The surface this nanobody covered on its target, the large ribosomal RNA subunit accumulation protein YceD from Chromatiaceae, ran across exposed strands and onto the neighbouring loops and a helix, mixing acidic side chains with nonpolar patches. Nothing here was measured in an experiment: the structures and the effects on binding were all computed.

Target sequence: MSTALPDHIDPWRAAKSGLSFGGELPLERFPRLLEVGIADKGEALARVAYRLEFGRNAELGPILEGWARVRLRLLCQRCLSDFWLDLEAPLALRLVRVEPNAKASESDYETLVVTDDSLDPFELIEDELLLAIPPFPRHPVGECQAPEAASGDRNAMPEPERPSAEDMEQPRHPFAILERLKQQ

Starting nanobody: QVQLVESVGGLVQPGDSLRLSCAASGPRASFYSMAWFRQVPGKEREFVSHITFLDSTNYADSVEGRFTISRDSAKRTVYLQMNTLAPEDTAAYYCAAVKPRYVVGVPEEWVDSWGQGTLVTVSS

The predicted pose of the binder on its target:
């Protein structure tokens, strides 16, 4: 049975107890993700599906495993029409209290440092899904074409590939979000 | 970075079947989505098939129904079963690791790591 997702989780107690969380949440609970996607007025927003499983690994100690999914409507950077993109993000984390000295790990797990014994699962899910968004979202190959400029039409104005000039505070477009993600 | 090693390809006749494999190693290799691309000399590399880390599959129209992608996550290996091969399937086939977050047919620019490629020849 899935447990509702609390706003904060003590990851050490959760790992010791082997707690699992899973379900679906409204996209409104993920404001950064909501800003990236396009939604028509009155249209039902996508829901974020997730599974989080805390536990212990014999080699790694406390771990968090899981996944998140969402279907977002994004602006295609080739044709400038919207399209649906199904995103899937894995979570595979080794949980530690202190930043380790260790060199690069060959593990499938990334290290997450939790210093205050409180993990925000909404932020974690949102971060992983935002990383799943491609830097230049486009329809699958063959499902669209760049806007036609060769028709002799004076609307050659739609030059593709130019991101909106710089405004990261007003993203209705994944590029602004992706710029912040690339700094991580 | 994930390293990818494809199996040896082959020379086959029309109608034959062939199975390719690709072994992945390196950090987070089990969580990459895996894809196959192919390239006929002198042409652009084209998408063939994709399997996500949650085992969702997608295929290019030209191979759907004939090719099957699958994987064995315990062995970190992805497979491409190619049935009913035709001369137009002759190409170098490349295994690709895709950032684990993409689920739709994969543009080449989303690929994080490539295999070395393996040649499949279907004689006419």
């Amino acid at each position: 049975m899935s447990t509702a997702l609390p706003d904060h989780i003590d990851p050490w107690r959760a790992a010791k107890s082997g707690l699992s969380f899973g379900g679906e949440l409204p996209l409104e609970r993920f404001p950064r993700l909501l800003e990236v996607g396009i939604a028509d007025k009155g249209e039902a927003l996508a829901r974020v599906a997730y599974r989080l499983e805390f536990g212990r690994n014999a080699e790694l100690g406390p771990i968090l495993e899981g996944w998140a999914r969402v279907r977002l409507r994004l602006l295609c950077q080739r044709c400038l029409s919207d399209f649906w993109l199904d995103l899937e993000a894995p979570l595979a984390l080794r949980l530690v209290r202190v930043e380790p000295n260790a060199k690069a790990s060959e593990s499938d797990y990334e290290t997450l440092v939790v210093t205050d014994d409180s993990l925000d699962p909404f932020e974690l899910i949102e971060d992983e899904l935002l990383l799943a968004i491609p830097p230049f979202p486009r329809h699958p190959v063959g499902e669209c074409q760049a806007p036609e400029a060769a028709s002799g039409d004076r609307n050659a104005m739609p030059e593709p590939e130019r991101p909106s000039a710089e405004d990261m505070e007003q993203p209705r477009h994944p590029f602004a979000i992706l710029e912040r993600l690339k700094q991580q | 970075q994930v390293q990818l090693v494809e199996s040896v390809g082959g020379l086959v006749q029309p109608g034959d079947s062939l199975r390719l494999s690709c072994a992945a190693s390196g950090p987070r290799a089990s969580f990459y989505s895996m894809a196959w691309f192919r390239q006929v000399p002198g042409k652009e590399r084209e998408f063939v098939s994709h399997i996500t880390f949650l085992d969702s599959t997608n295929y290019a129209d030209s191979v759907e129904g004939r090719f099957t992608i699958s994987r064995d996550s315990a062995k970190r290996t992805v497979y491409l079963q190619m049935n009913t091969l035709a001369p137009e399937d002759t190409a170098a086939y490349y295994c690709a690791a895709v950032k684990p977050r993409y689920v739709v047919g994969v543009p080449e620019e989303w690929v994080d790591s490539w295999g070395q490629g393996t040649l499949v020849t279907v004689s006419s």

Residues are numbered sequentially along each chain, not by an antibody scheme. At the start, the binder's CDR1 loop and framework residue R76 faced the target's acidic loop around D108. CDR2 lay over target strand residues W67, R69, E88 and P90. CDR3 followed the target's L85 to P90 and reached its L131, A132, P134, R138 and P140. Each design below mutated the working design, meaning the best so far, and was compared with it.

The F53L variant was predicted to bind far more weakly than the working design. In CDR2, the binder's F53 had rested against target W67, E88, A89 and P90, and with leucine no reliable pose emerged. Leucine is also hydrophobic, but it probably could not replace the broad, flat face that an aromatic ring offers to tryptophan and proline.

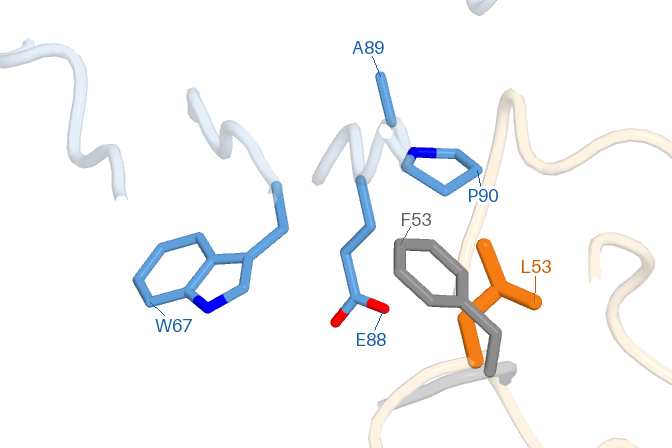
F53L overlaid on the earlier pose near target W67, E88, A89 and P90, with the old side chain gray, the new one orange and target residues blue. Here and below, any dashes link polar atoms that lie close in one sampled model; the text follows the consensus of the predictions, so the two can differ.

Against the target, S30E made for a worse predicted binder. The CDR1 serine had formed a hydrogen bond with target D108, and the variant could not be placed with confidence. Glutamate would bring a negative charge up to that aspartate, so repulsion was a likely cause.

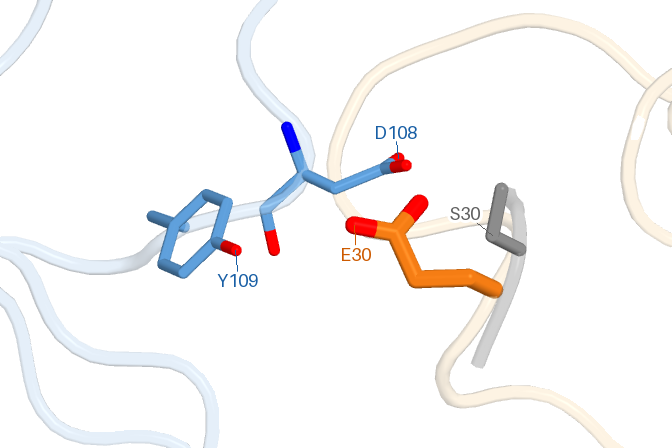
S30E overlaid on the earlier pose beside target D108 and Y109.

The computed outcome of F53A/V103I was a large loss, with no dependable binding mode. Alanine removed the ring at binder position 53, while isoleucine enlarged a CDR3 valine that had touched target D86, L87 and E88. The missing ring was a plausible culprit given F53L, but the isoleucine's share could not be separated out.

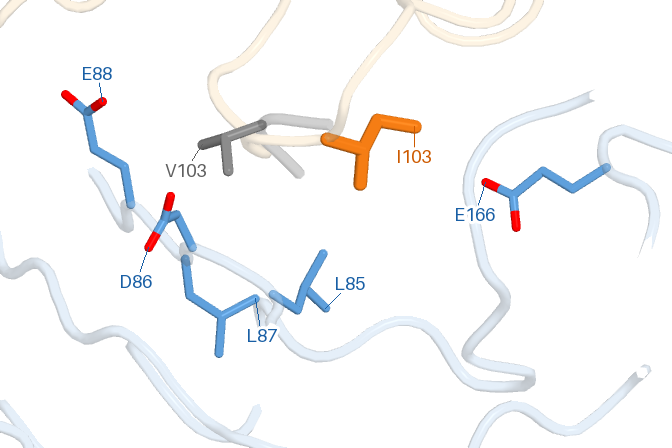
V103I with target L85, D86, L87 and E88.

With L54N/V103I, the binder was expected to hold the target less strongly. Its L54 had nestled among target W67, R69 and E88, where leucine can cover both the tryptophan ring and the nonpolar stems of the charged side chains. Polar asparagine would do this less well, although the uncertain pose and the accompanying V103I left the cause open.

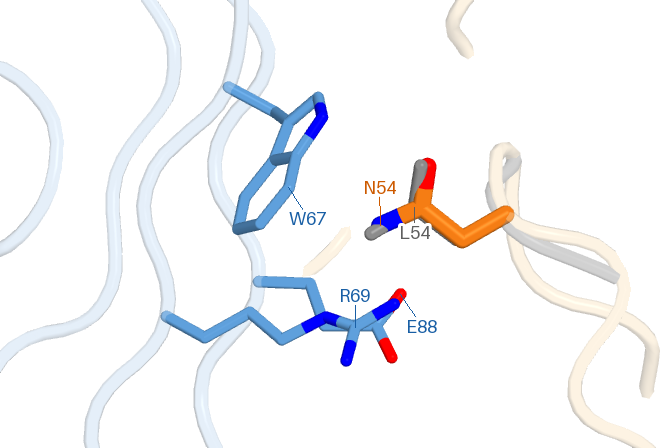
L54N overlaid on the earlier pose near target W67, R69 and E88.

The R28F/L54N variant bound much more weakly in the prediction and found no convincing position on the target. In CDR1, the binder's R28 had hydrogen-bonded with target D108 and formed a salt bridge with E110. Phenylalanine has no charge to offer these acids, and losing it may have compounded the change at position 54.

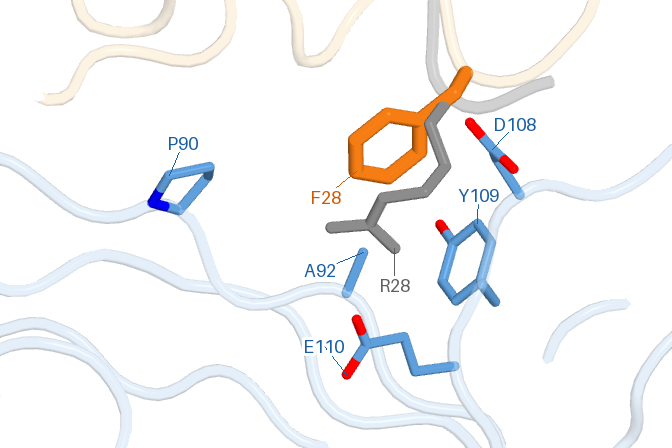
R28F with target P90, A92, D108, Y109 and E110.

L54G made for a far poorer binder in the model, again without a trustworthy pose. This design isolated binder position 54. Glycine removed the side chain that had met target W67, R69 and E88 and would also loosen the backbone, suggesting that the leucine supplied important packing, loop stability or both.

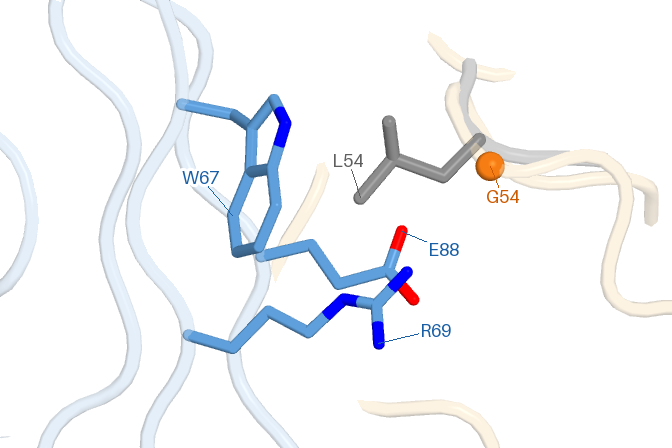
L54G overlaid on the earlier pose near target W67, R69 and E88.

The predicted effect of F53Y was a loss, and the placement was uncertain. Tyrosine kept the binder's aromatic ring and added only a hydroxyl, which may have been crowded or hard to desolvate near target W67 and P90. Together with the leucine and alanine designs, this suggested a site particular about both shape and polarity.

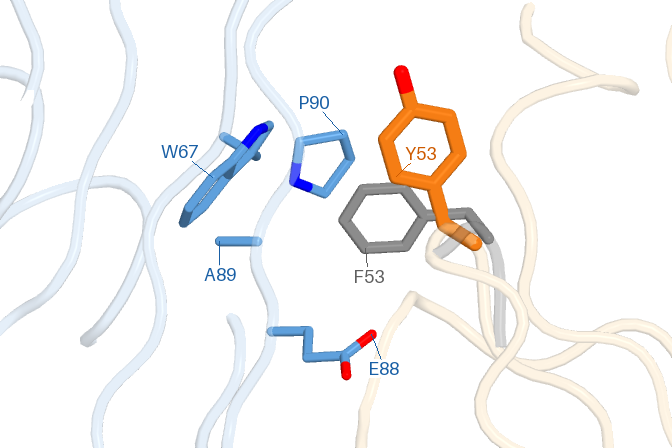
F53Y overlaid on the earlier pose near target W67, E88, A89 and P90.

Mutated by S30R/T52S, the binder was predicted to grip the target more strongly, and this became the working design. Where serine had made a hydrogen bond to target D108, the long, positive R30 formed salt bridges with both D108 and E65. In CDR2, the smaller S52 kept threonine's hydrogen bond to target E88 but no longer packed against it, and the backbone of binder F53 and L54 now bonded to E88 too. Charge pairing fitted the opposite result with S30E, although either mutation could have contributed.

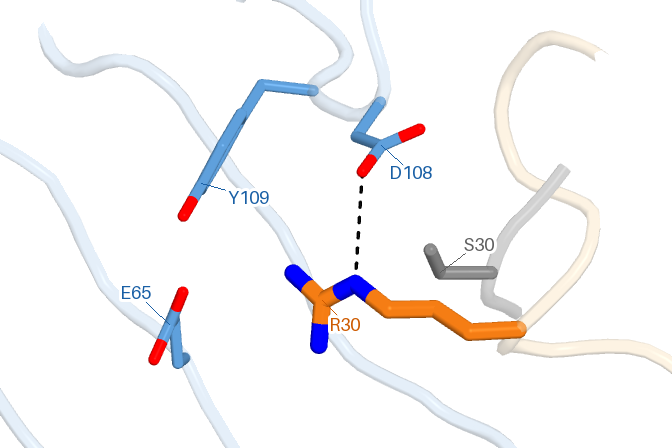
S30R with target E65, D108 and Y109.

The P100L/D112N variant was modelled as weaker than the new working design. In CDR3, the binder's proline had sat against target P90, whereas leucine only grazed A132. Binder residue 112 made no lasting contact in either form. Lost packing on the strand offered the simplest explanation, though an indirect effect of D112N remained possible.

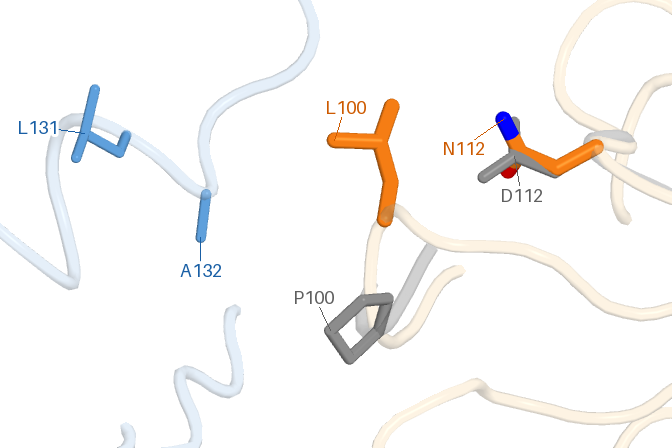
P100L/D112N near target L131 and A132, with the old binder overlaid on the new pose.

Against the target, L54E/D112S gave a much worse predicted binder with no well-defined pose. Glutamate replaced the binder leucine that lay against target W67, R69 and E88. It might have paired with R69, but it would also put a negative charge beside E88 and give up hydrophobic cover. D112S altered a residue with no steady contact, and its effect was unresolved.

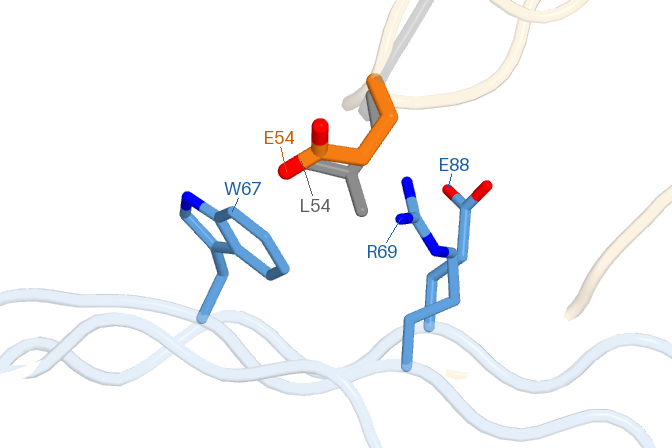
L54E overlaid on the earlier pose near target W67, R69 and E88.

For P27N/S52N, the computed outcome was a steep loss, and the complex could not be modelled reliably. The binder's P27 had leaned on target E106, and S52 had hydrogen-bonded to E88. Removing proline may have relaxed CDR1, while asparagine may have been too long for a spot that had accepted serine and threonine.

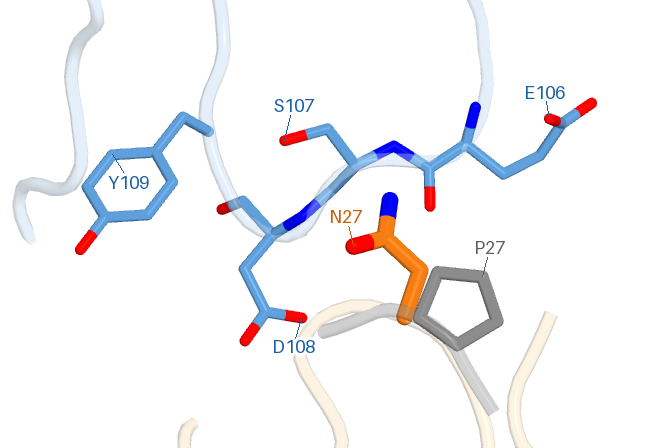
P27N overlaid on the earlier pose near target E106, S107, D108 and Y109.

Carrying L54Y/E109D, the binder was expected to bind far less strongly, and its pose was unresolved. Tyrosine put a bulky ring where leucine had fitted among target W67, R69 and E88. In CDR3, aspartate kept the charge of binder E109 but shortened its reach toward its salt-bridge partner, target R138. Either change in size could have been responsible.

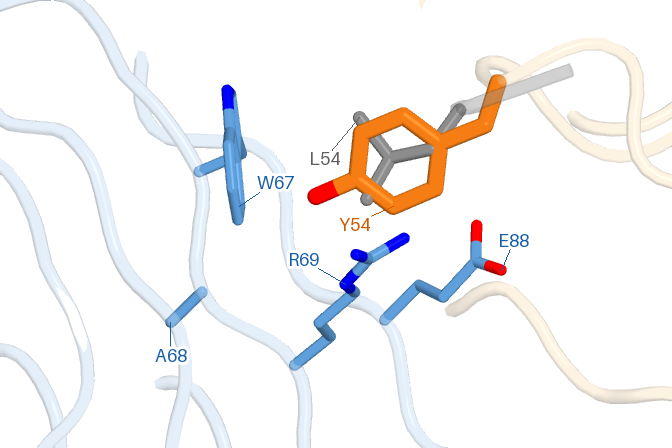
L54Y with target W67, A68, R69 and E88.

The R101V/Y102N variant bound more tightly in the prediction and became the working design. The binder's R101 had been touching target A132 and P134 and hydrogen-bonding to the A132 backbone, and valine kept only the P134 contact. N102 gave up tyrosine's packing on target D86 but preserved the backbone-to-backbone hydrogen bond. Elsewhere, binder P100 gained a backbone pairing with target E88, while W110 bonded to the F136 backbone and packed against P137. Together, the smaller side chains may have let CDR3 settle more closely along the strand.

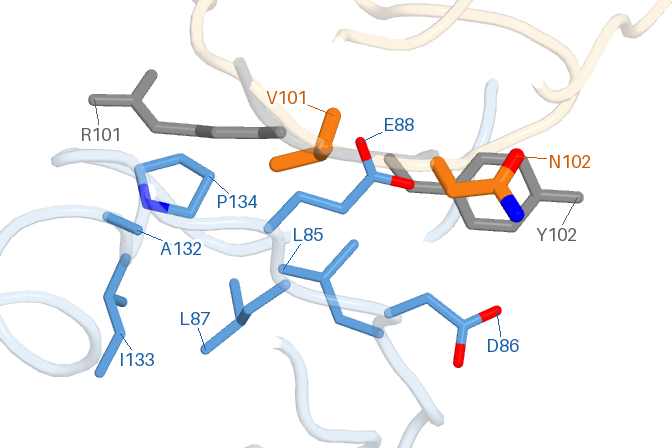
R101V/Y102N with target L85 to E88 and A132 to P134.

R28L/S56L made for a weaker binder by prediction. L28 still touched target D108 and bonded to it through the binder backbone, but it lost arginine's hydrogen bond to the D108 backbone and its contact with E110. Binder P27 also came away from target E106. Position 56 in CDR2 only brushed target E88 before and after, so the likelier cause was a nonpolar residue facing the acidic loop.

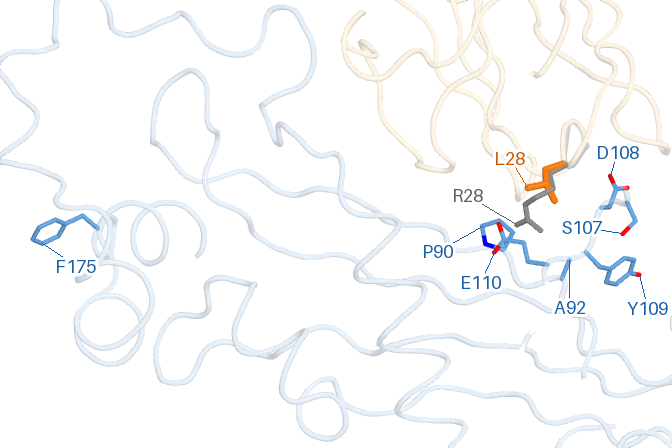
R28L with target P90, A92 and S107 to E110.

The predicted outcome of F31L/D112H was an improvement, and both mutations were carried forward. In CDR1, leucine kept phenylalanine's packing on target P90 and A92 but no longer touched D108, against which binder R30 now packed. Binder R28 gained a hydrogen bond to the target's A92 backbone, and K99 one to that of L131, while L54 lost touch with target R69 and W110 with P137. The smaller residue may have made room for the arginines. H112 formed no steady contact, but an indirect role could not be excluded.

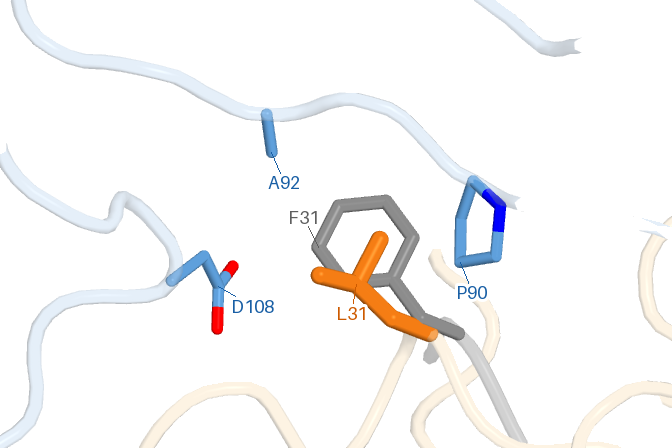
F31L with target P90, A92 and D108.

With R28E/V101R, the binder was predicted to hold on far less strongly. Binder R28 had formed a salt bridge with target E110, and glutamate instead put a like charge near it and lost the hydrogen bonds to the A92 and D108 backbone. The restored R101 lay against target P90 rather than P134, and binder K99 and P100 lost their hydrogen bonds to target L131 and E88. Both charge repulsion and a displaced CDR3 probably played a part.

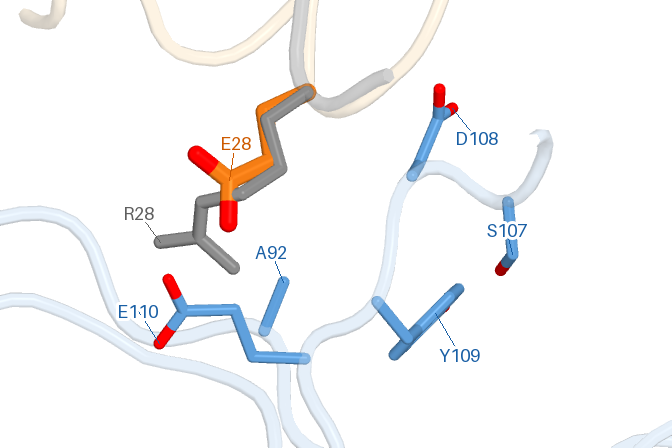
R28E with target A92 and S107 to E110.

The P27L/A29W variant was computed to bind much more weakly. The old and new CDR1 residues all merely skimmed the target's E106 to D108 loop, so their own contacts explained little. Their neighbours changed more: binder R28 lost its bonds to the target's A92 and D108 backbone, and R30 its salt bridge with D108. The mutations seemed to reshape CDR1, and fresh packing on target A92, E110 and W67 did not compensate.

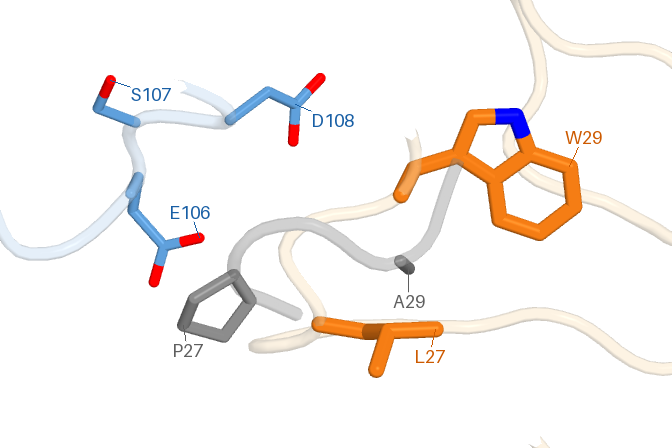
P27L/A29W with target E106, S107 and D108.

Against the target, P100N made for a better predicted binder and was kept. Asparagine retained proline's backbone pairing with target E88 and its packing on E88 and P90, a contact that leucine had lost in an earlier design. Binder L54 regained target R69 and W110 regained P137, while R28 lost its bond to A92. The local contacts did not explain the gain, though a less constrained backbone may have eased the fit.

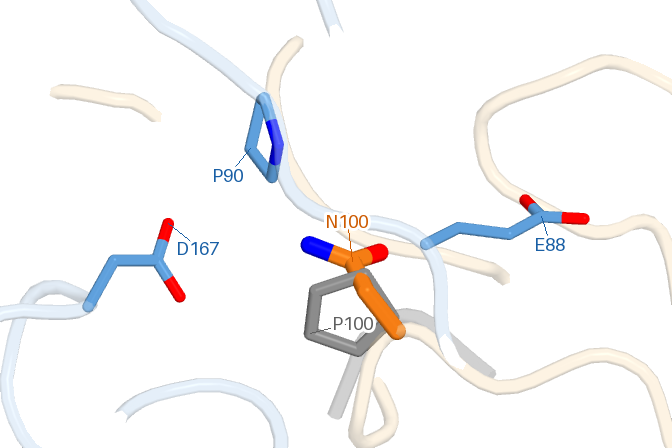
P100N near target E88 and P90, with the old binder overlaid on the new pose.

The best design overall combined S30R/F31L/T52S/P100N/R101V/Y102N/D112H. It had a confidently modelled interface and was predicted to bind far better than the starting nanobody.

Final sequence: QVQLVESVGGLVQPGDSLRLSCAASGPRARLYSMAWFRQVPGKEREFVSHISFLDSTNYADSVEGRFTISRDSAKRTVYLQMNTLAPEDTAAYYCAAVKNVNVVGVPEEWVHSWGQGTLVTVSS

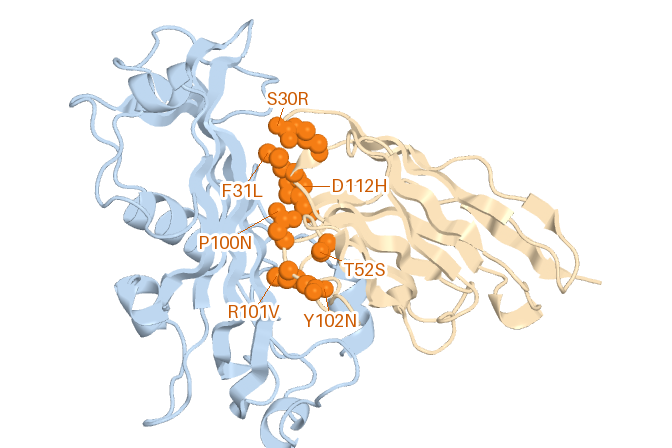
The final complex, with the target pale blue, the binder pale orange and side chains changed from the start as orange spheres.

For this target, the predictions favored positive charge facing E65, D108 and E110, supplied by binder arginines at 28, 30 and 76, with leucine at 31 covering target P90 and A92. In CDR2, they favored a small hydroxyl residue at 52 bonding to target E88, phenylalanine at 53 against P90, and leucine at 54 against W67 and R69. In CDR3, they favored compact residues at 100 to 102: asparagines whose backbone paired with target E88 and D86, and between them a valine on L85 and P134. Further along, binder W110 covered the target's L85, P134 and P137, and E109 paired with R138.

The predictions disfavored acidic residues at binder positions 28 and 30, nonpolar replacements for R28, added bulk at 27 and 29, leucine at 100, and every substitution tried at 53 or 54. Only S30E, F53L, F53Y, L54G and P100N were tested alone, so the other preferences were inferences from paired mutations or modelled contacts.